A minibinder against a Flavobacteriaceae IPExxxVDY family protein

The surface covered by this binder consisted of one face of a target helix, the loops around it and a small piece of strand, mixing aromatic side chains with polar and charged ones. The target was an IPExxxVDY family protein from a Flavobacteriaceae bacterium, and the binder was a helical protein of 63 residues.

Target sequence: MGQKIYHLEVEEYPVEEYWMAVHSPVEAHQIAFYINQHSSILLKRSQKDLENIRKQGPFQLFEWEDLYTDTKCLLLSNKTIEEKSSPLSKNGTLFELPERNEVSLFTEFKQTDFFIKSTENTLLTTLQNKLRKWPLISMCYRISLEKISSQSNQILE

Starting binder: PTKLEIAKEQIKQILPLLESESEAVRFGDFVLKEAGLSPEEKQEIKAYMKENGIEEFRKYLAQ

Predicted complex (target, then binder):
């Protein structure tokens, strides 16, 4: 058991993890389009949607990976509308209306519309410079790993 | 790659996975407005979207 057999961590902690916040009224696919038009990467819509740490969602994910350079880029929507029926609405309401609530993927960043993550710092800097030229981006800026890593490990793992 | 080629690839990689008709319409409209395409290229993109998107959705859009 304590013999020198370490289970090789199937998943190593990423040491190359760079984050940017994006504020914009546009939709995720429009940001993906702009990035694809103005950079060397091609983000595609993932078949996998994300949930936050409270299991709320879905949040859209766009992704690109170059297996040759081992480079990756993610575009995450941080906001979605969650629609739920009231579970206590029984006998007392004429009819039940769905609740519609805006929820955030990263609950500590309610004001942020999107996040972009990359394994390469220079790629993220390039994307930041391109996004700043687009008038539909209100603001984009880097986020320290320290502020986002606790939730990101649970959400993206 | 040309602007037209990039636009076609984006349509291929994004449009079929959008969650709703309204989202797909907004994406297609955004591509037509923002890809920097000539009028002839826009007609080609409209045809490409019909051929490579959700076909029932395309017919619903009356295009």
């Amino acid at each position: 058991m304590g013999q020198k057999i370490y289970h090789l961590e199937v998943e190593e902690y990423p040491v190359e993890e760079y984050w940017m916040a994006v504020h914009s009224p546009v939709e995720a696919h429009q940001i993906a389009f702009y990035i694809n038009q103005h950079s060397s990467i091609l983000l595609k819509r993932s078949q996998k949607d994300l949930e936050n740490i409270r299991k709320q969602g879905p949040f859209q994910l766009f992704e690109w990976e170059d297996l040759y350079t081992d480079t990756k880029c993610l575009l995450l929507s941080n906001k979605t509308i969650e629609e739920k029926s009231s579970p206590l609405s029984k006998n007392g309401t004429l009819f039940e209306l769905p609740e519609r609530n805006e929820v955030s993927l990263f609950t500590e960043f309610k004001q942020t519309d999107f996040f972009i993550k990359s394994t390469e710092n220079t790629l993220l800097t390039t994307l930041q410079n391109k996004l700043r030229k687009w008038p539909l981006i209100s603001m984009c800026y880097r986020i320290s790993l320290e502020k986002i890593s606790s939730q990101s490990n649970q959400i993206l793992e | 790659p040309t602007k037209l080629e990039i636009a076609k690839e984006q349509i291929k990689q994004i449009l079929p996975l959008l969650e709703s008709e309204s989202e797909a319409v907004r994406f297609g409209d955004f591509v037509l407005k923002e890809a920097g395409l000539s009028p002839e290229e826009k007609q080609e993109i409209k045809a490409y979207m019909k051929e490579n998107g959700i076909e029932e959705f395309r017919k619903y859009l009356a295009q």

The binder's first helix lay along the target's Phe33, Asn36, Gln37 and Leu42 to Arg45, the following loop reached Arg45 and Gln47, and the second helix faced Glu27, His29 and Phe33. All structures were computed, and every effect came from comparing predicted interfaces, with nothing measured. Each variant carried substitutions in the binder and was compared with the template, the best design up to that point.

Variant 1. We begin with Gln10 to Arg and Phe27 to Lys. Gln10 had hydrogen-bonded to the target's Asn36, Gln37 and Phe33 backbone, while Phe27 had rested on its His29. Under these substitutions, predicted binding was worse. The binder could not be placed reliably, and either the loss of a well-fitted amide or a charge replacing a ring could have been responsible.

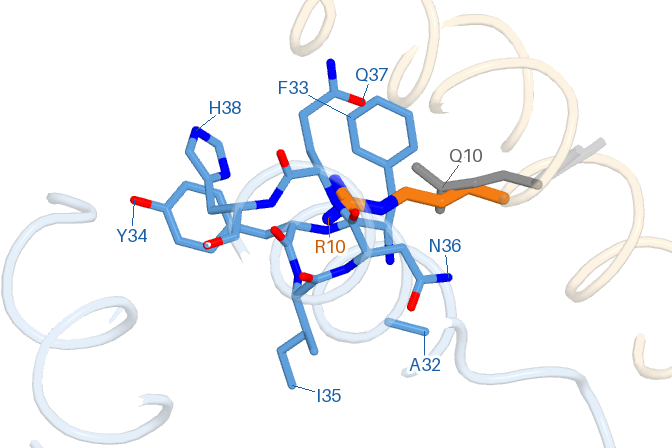
Gln10 to Arg, overlaid on the template's pose near target Phe33, Asn36 and Gln37, with the old side chain gray, the new one orange and target residues blue. The close-ups each come from a single predicted structure, whose polar contacts are dashed; the text goes by what most predictions agree on, which may be fewer bonds.

Variant 2. Glu34, which lay against the target's Phe33, was changed to Asp. This variant was predicted to bind far less strongly than the template, and its position was uncertain. Since the charge was the same, the longer carbon chain of glutamate probably mattered for covering the ring.

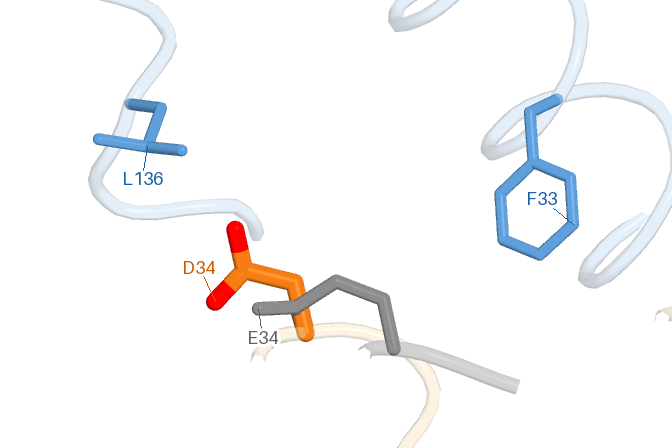
Glu34 to Asp, with target Phe33 and Leu136.

Variant 3. Next came Phe30 to Tyr, at a residue nestled against the target's Gln30, Phe33 and Trp134. Introducing it greatly lowered the predicted affinity. No dependable pose emerged; perhaps this largely aromatic patch had neither room nor a partner for a hydroxyl.

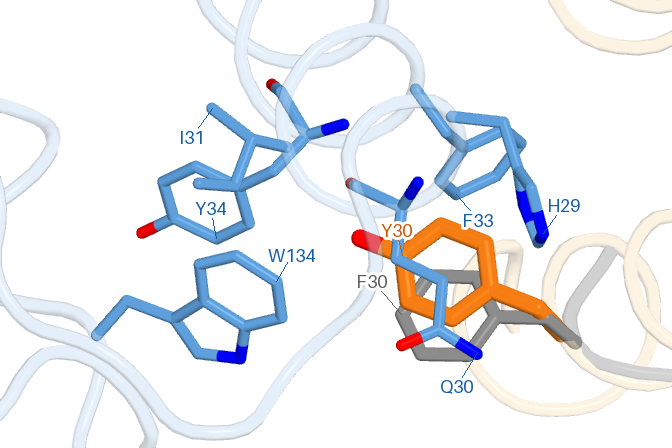
Phe30 to Tyr, overlaid on the template's pose near target Gln30, Phe33 and Trp134.

Variant 4. In the loop, Leu17 had leaned on the target's Arg45 and Gln47, and it was changed to Asn. With this substitution, the binder appeared in the model to bind much more tightly. Asn17 kept both neighbours and added a hydrogen bond to the Arg45 backbone, suggesting that an amide suited this polar stretch better than a hydrocarbon. This became the template.

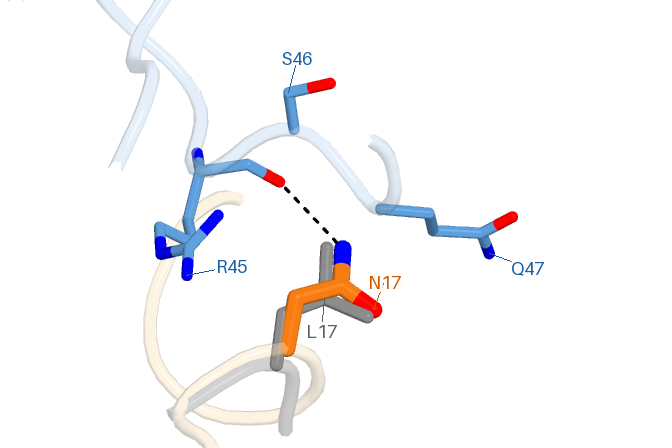
Leu17 to Asn, with target Arg45, Ser46 and Gln47.

Variant 5. Ile14 to Trp was paired with Phe27 to Leu. Ile14 had touched the target's Phe62, and Phe27 now met both its His29 and Phe33. Under this pair, computed binding was far worse, with no trustworthy placement. Tryptophan may have crowded its site, or leucine may have poorly replaced a flat ring.

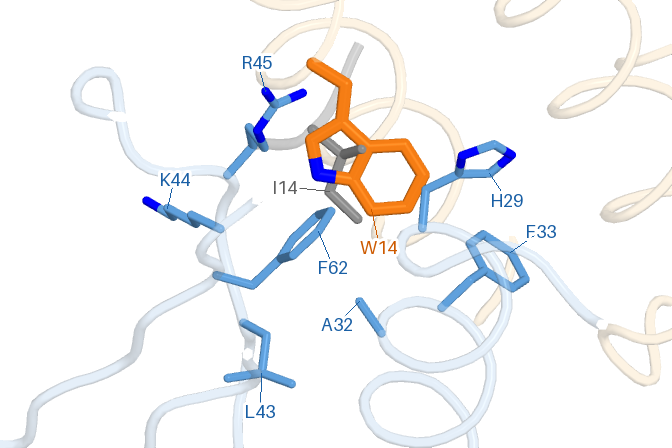
Ile14 to Trp, with target residues including His29, Leu43 and Phe62.

Variant 6. Ile14, the contact with the target's Phe62, was then changed to Val alone. The variant was expected to bind much less strongly than the template, and its pose was unresolved. Valine is just one carbon smaller, so this site seemed to demand a close hydrophobic fit.

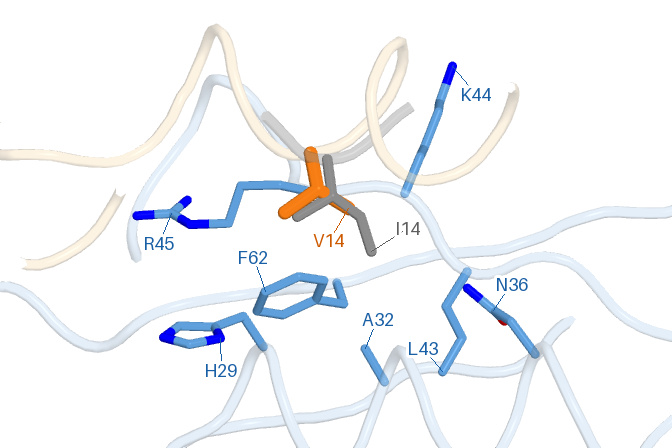
Ile14 to Val, with target residues including Ala32, Leu43 and Phe62.

Variant 7. Here the substitutions were Gln13 to Phe and Glu23 to Ile. Gln13 had lain on the target's Lys44 and shared a backbone hydrogen bond with its Arg45. Glu23 had touched the target's His29 and hydrogen-bonded to its Gln60, while sitting near the like-charged Glu27. Introducing both lowered the predicted affinity. Phe13 kept the old contacts and added Leu42, whereas Ile23 lost Gln60 and only grazed His29. That pointed to position 23, although neither substitution was tested alone.

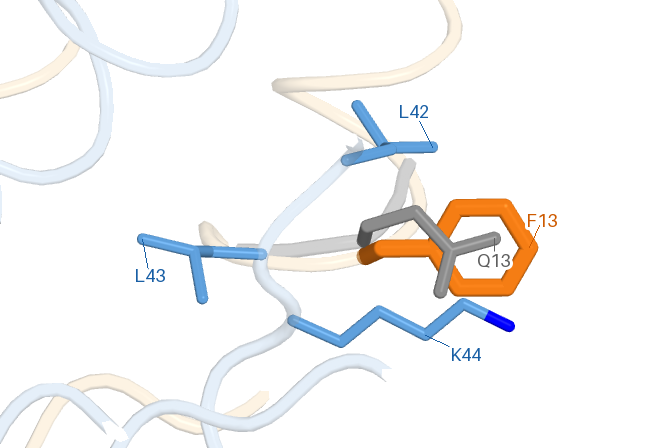
Gln13 to Phe, with target Leu42, Leu43 and Lys44.

Variant 8. Glu34 to Lys and Ala35 to Gly changed two residues that rested on the target's Phe33. With these, the modelled binder appeared to hold on far less tightly. Both new residues only brushed that ring, and the binder's Gln10 lost its hydrogen bond to the target's Gln37. Poorer cover of Phe33 was a likely cause, and glycine may also have loosened the helix.

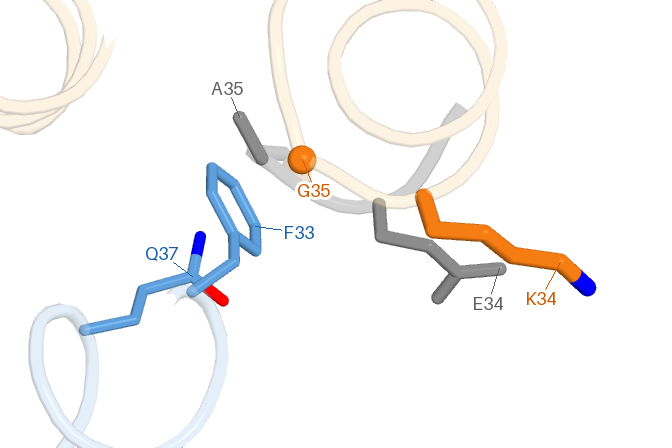
Glu34 to Lys and Ala35 to Gly, with target Phe33 and Gln37.

Variant 9. Glu9, lying on the target's Leu42, was changed to Asp, and Phe30, at its Gln30, Phe33 and Trp134, to Met. Under these substitutions, predicted binding was much worse, and no clear pose was found. Together with the tyrosine result, this fitted a preference for phenylalanine at position 30, though Asp9 could have contributed.

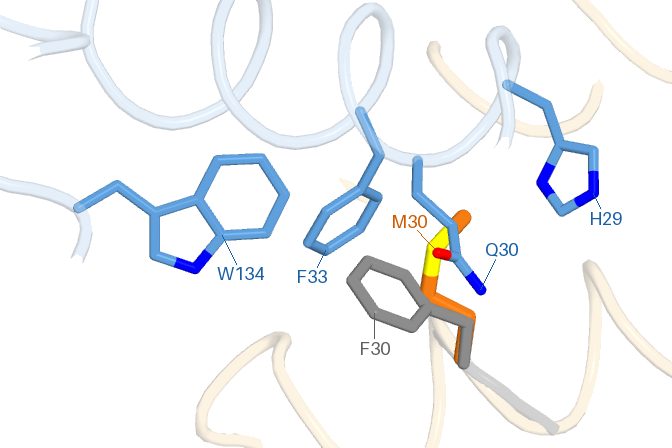
Phe30 to Met, overlaid on the template's pose near target Gln30, Phe33 and Trp134.

Variant 10. Glu19 to Ala came with Glu23 to Asn. Glu19 had formed a salt bridge with the target's Arg45, close to its Asp49, and Glu23 had engaged its His29 and Gln60. The variant was computed to bind far less strongly than the template, and could not be positioned with confidence. These acids may have contributed more through their partners than they cost by lying near the target's own acids.

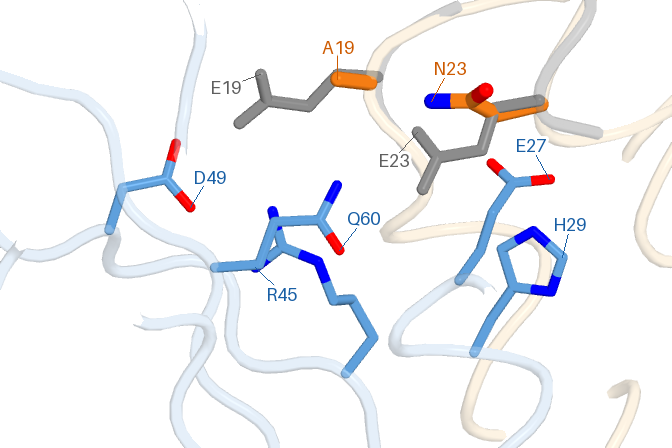
Glu19 to Ala and Glu23 to Asn, overlaid on the template's pose near target Glu27, His29, Arg45, Asp49 and Gln60.

Variant 11. Ile6, which only skimmed the target's Gln37, was changed to Leu, and Glu19, the partner of its Arg45, to Asp. Introducing the pair raised the predicted affinity. Leu6 settled against Gln37, while Asp19 kept the salt bridge and gained a hydrogen bond to the target's Gln60. Either better packing or a better placed carboxylate could explain the gain, and both substitutions went into the new template.

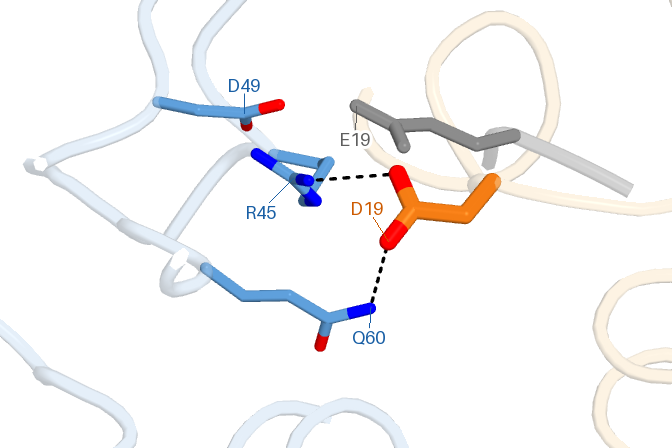
Glu19 to Asp, with target Arg45, Asp49 and Gln60.

Variant 12. Gln13, beside the target's Lys44 and Arg45, was changed to Asn, and Asn52, which had no lasting target contact in the third helix, to Tyr. With both, the binder appeared in the prediction to bind about as tightly. Asn13 preserved the Lys44 contact and the backbone bond to Arg45, and Tyr52 found no steady partner. The template was kept.

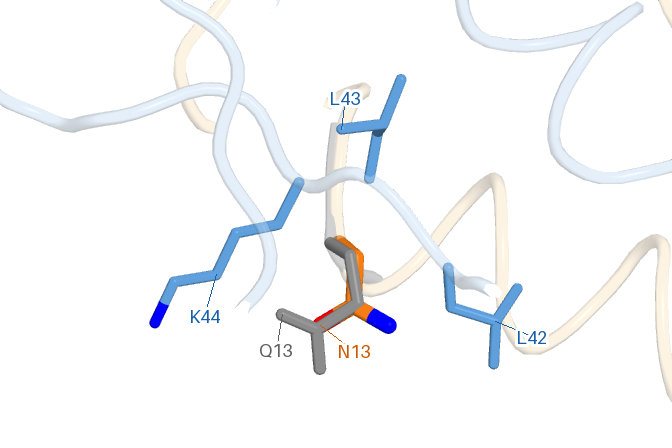
Gln13 to Asn, with target Leu42, Leu43 and Lys44.

Variant 13. Phe27, against the target's His29 and Phe33, was changed to Asn alone. Under this substitution, modelled binding was far worse, and the pose was unreliable. A small amide presumably could not replace a ring packed against two other rings, a reading consistent with the variants carrying lysine or leucine here.

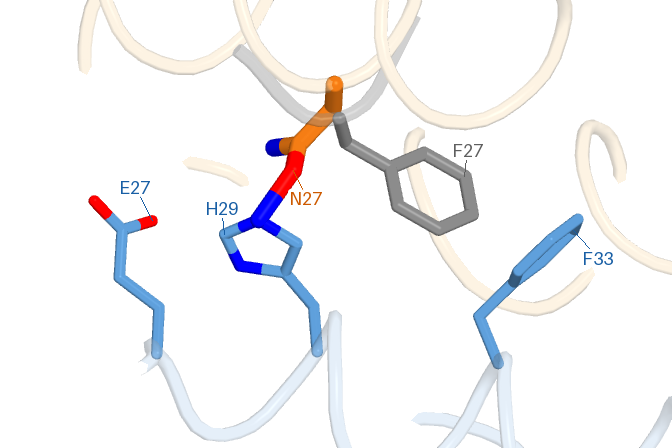
Phe27 to Asn, with target Glu27, His29 and Phe33.

Variant 14. Gln13 to Asn was then made by itself, again beside the target's Lys44 and Arg45. The variant was predicted to bind about as strongly as the template, which was retained. The contacts persisted, probably because a bond between backbones depends little on side-chain length.

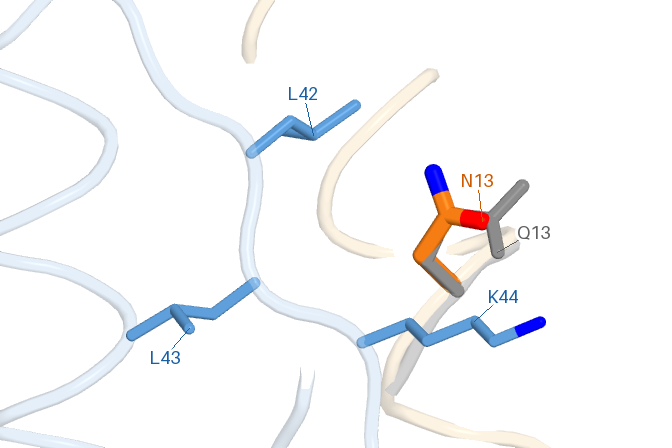
Gln13 to Asn as a single substitution, with target Leu42, Leu43 and Lys44.

Variant 15. Arg26 to Gln was combined with Ala35 to Glu. Arg26 had made a salt bridge with the target's Glu27, and Ala35 had touched its Phe33. Introducing them sharply lowered the computed affinity and left the placement uncertain. Losing the charge pair or pushing an acid against the ring could each account for this.

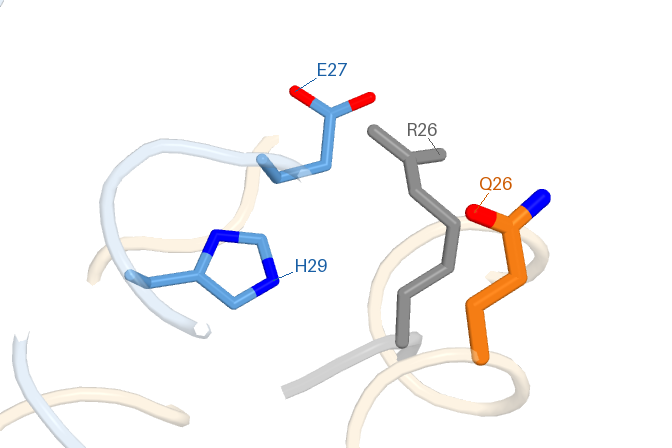
Arg26 to Gln, with target Glu27 and His29.

Variant 16. Leu6, resting on the target's Gln37, was changed to His. With it, the modelled binder appeared to bind about as tightly. His6 hydrogen-bonded to the target's Gln37 and Asn36 backbone, but the binder's Ala35 lost contact with the target's Phe33. Gains and losses may have cancelled, and Leu6 stayed.

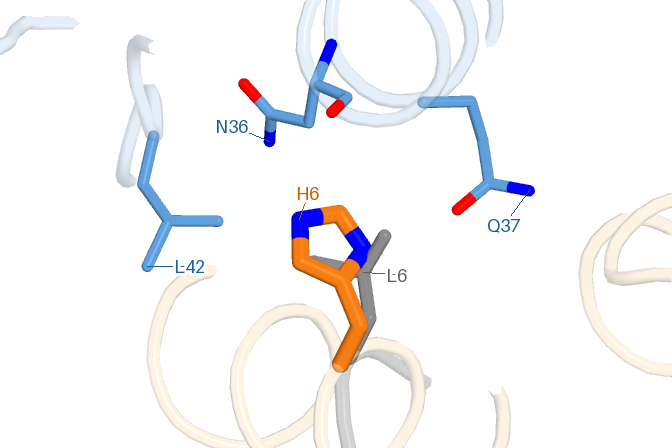
Leu6 to His, with target Asn36, Gln37 and Leu42.

Variant 17. Pro1, with no persistent target contact, was changed to Met. Under this substitution, predicted binding was essentially unaffected. Met1 also stayed clear of the target, which likely explained the result, and it was not carried forward.

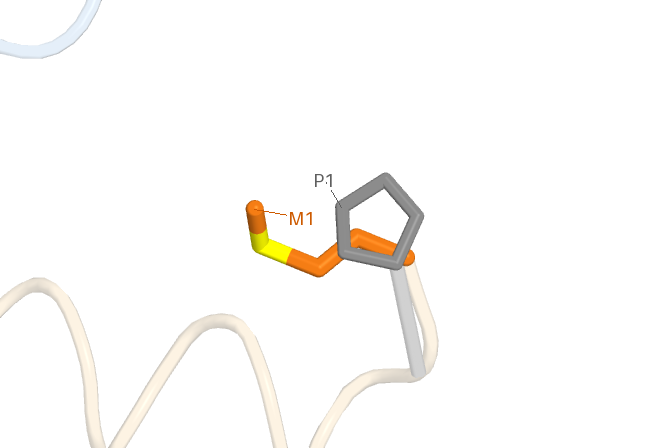
Pro1 to Met, with no target residue near enough to be drawn.

Variant 18. Glu9, on the target's Leu42, was changed to Ile. The variant was expected to bind about as strongly as the template, and was not adopted. Ile9 kept that contact, so the charge seemed dispensable. The binder's Gln13 gained hydrogen bonds to the backbone of target Leu42 and Leu43, while Ala35 slipped off target Phe33, perhaps an even trade.

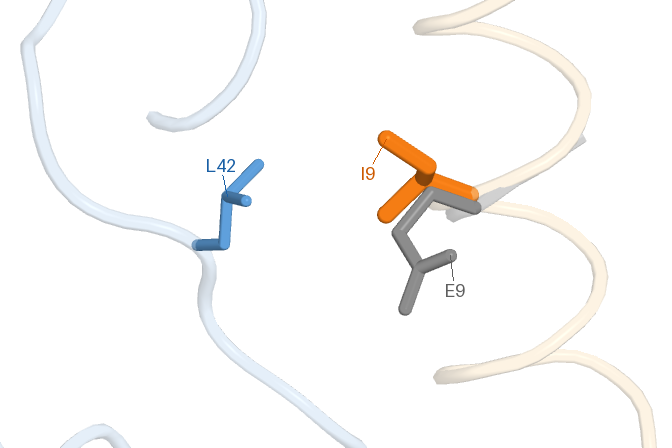
Glu9 to Ile, with target Leu42.

The best design was therefore variant 11, carrying Ile6 to Leu, Leu17 to Asn and Glu19 to Asp. Its interface was modelled with confidence, and it was predicted to bind far better than the starting design.

Final binder: PTKLELAKEQIKQILPNLDSESEAVRFGDFVLKEAGLSPEEKQEIKAYMKENGIEEFRKYLAQ

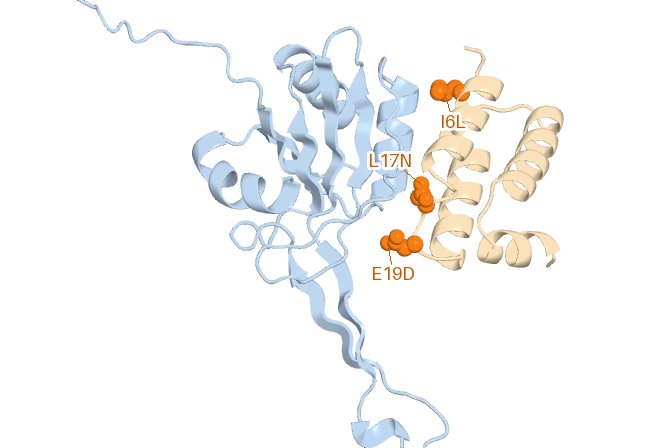
The final complex, with the target pale blue, the binder pale orange and the side chains that differ from the start as orange spheres.

So what did this target want? The predictions favored closely fitted packing around its His29, Phe33, Phe62 and Trp134. On the binder, that meant phenylalanine at 27 and 30, isoleucine at 14 and full-length glutamate at 34, with Val31 and Ala35 completing the cover of Phe33. They disfavored shortening these side chains or adding a hydroxyl at 30.

Along the polar loops, the predictions favored a small amide at binder position 17, bonded to the target's Arg45 backbone. With less certainty, because these were changed only in pairs, they also favored an acid at 19 for Arg45, Glu23 for Gln60, Arg26 for Glu27, and Gln10 for Asn36 and Gln37. Binder positions 6, 9 and 13 tolerated some change, but extra hydrogen bonds there brought no predicted gain when contact elsewhere was lost.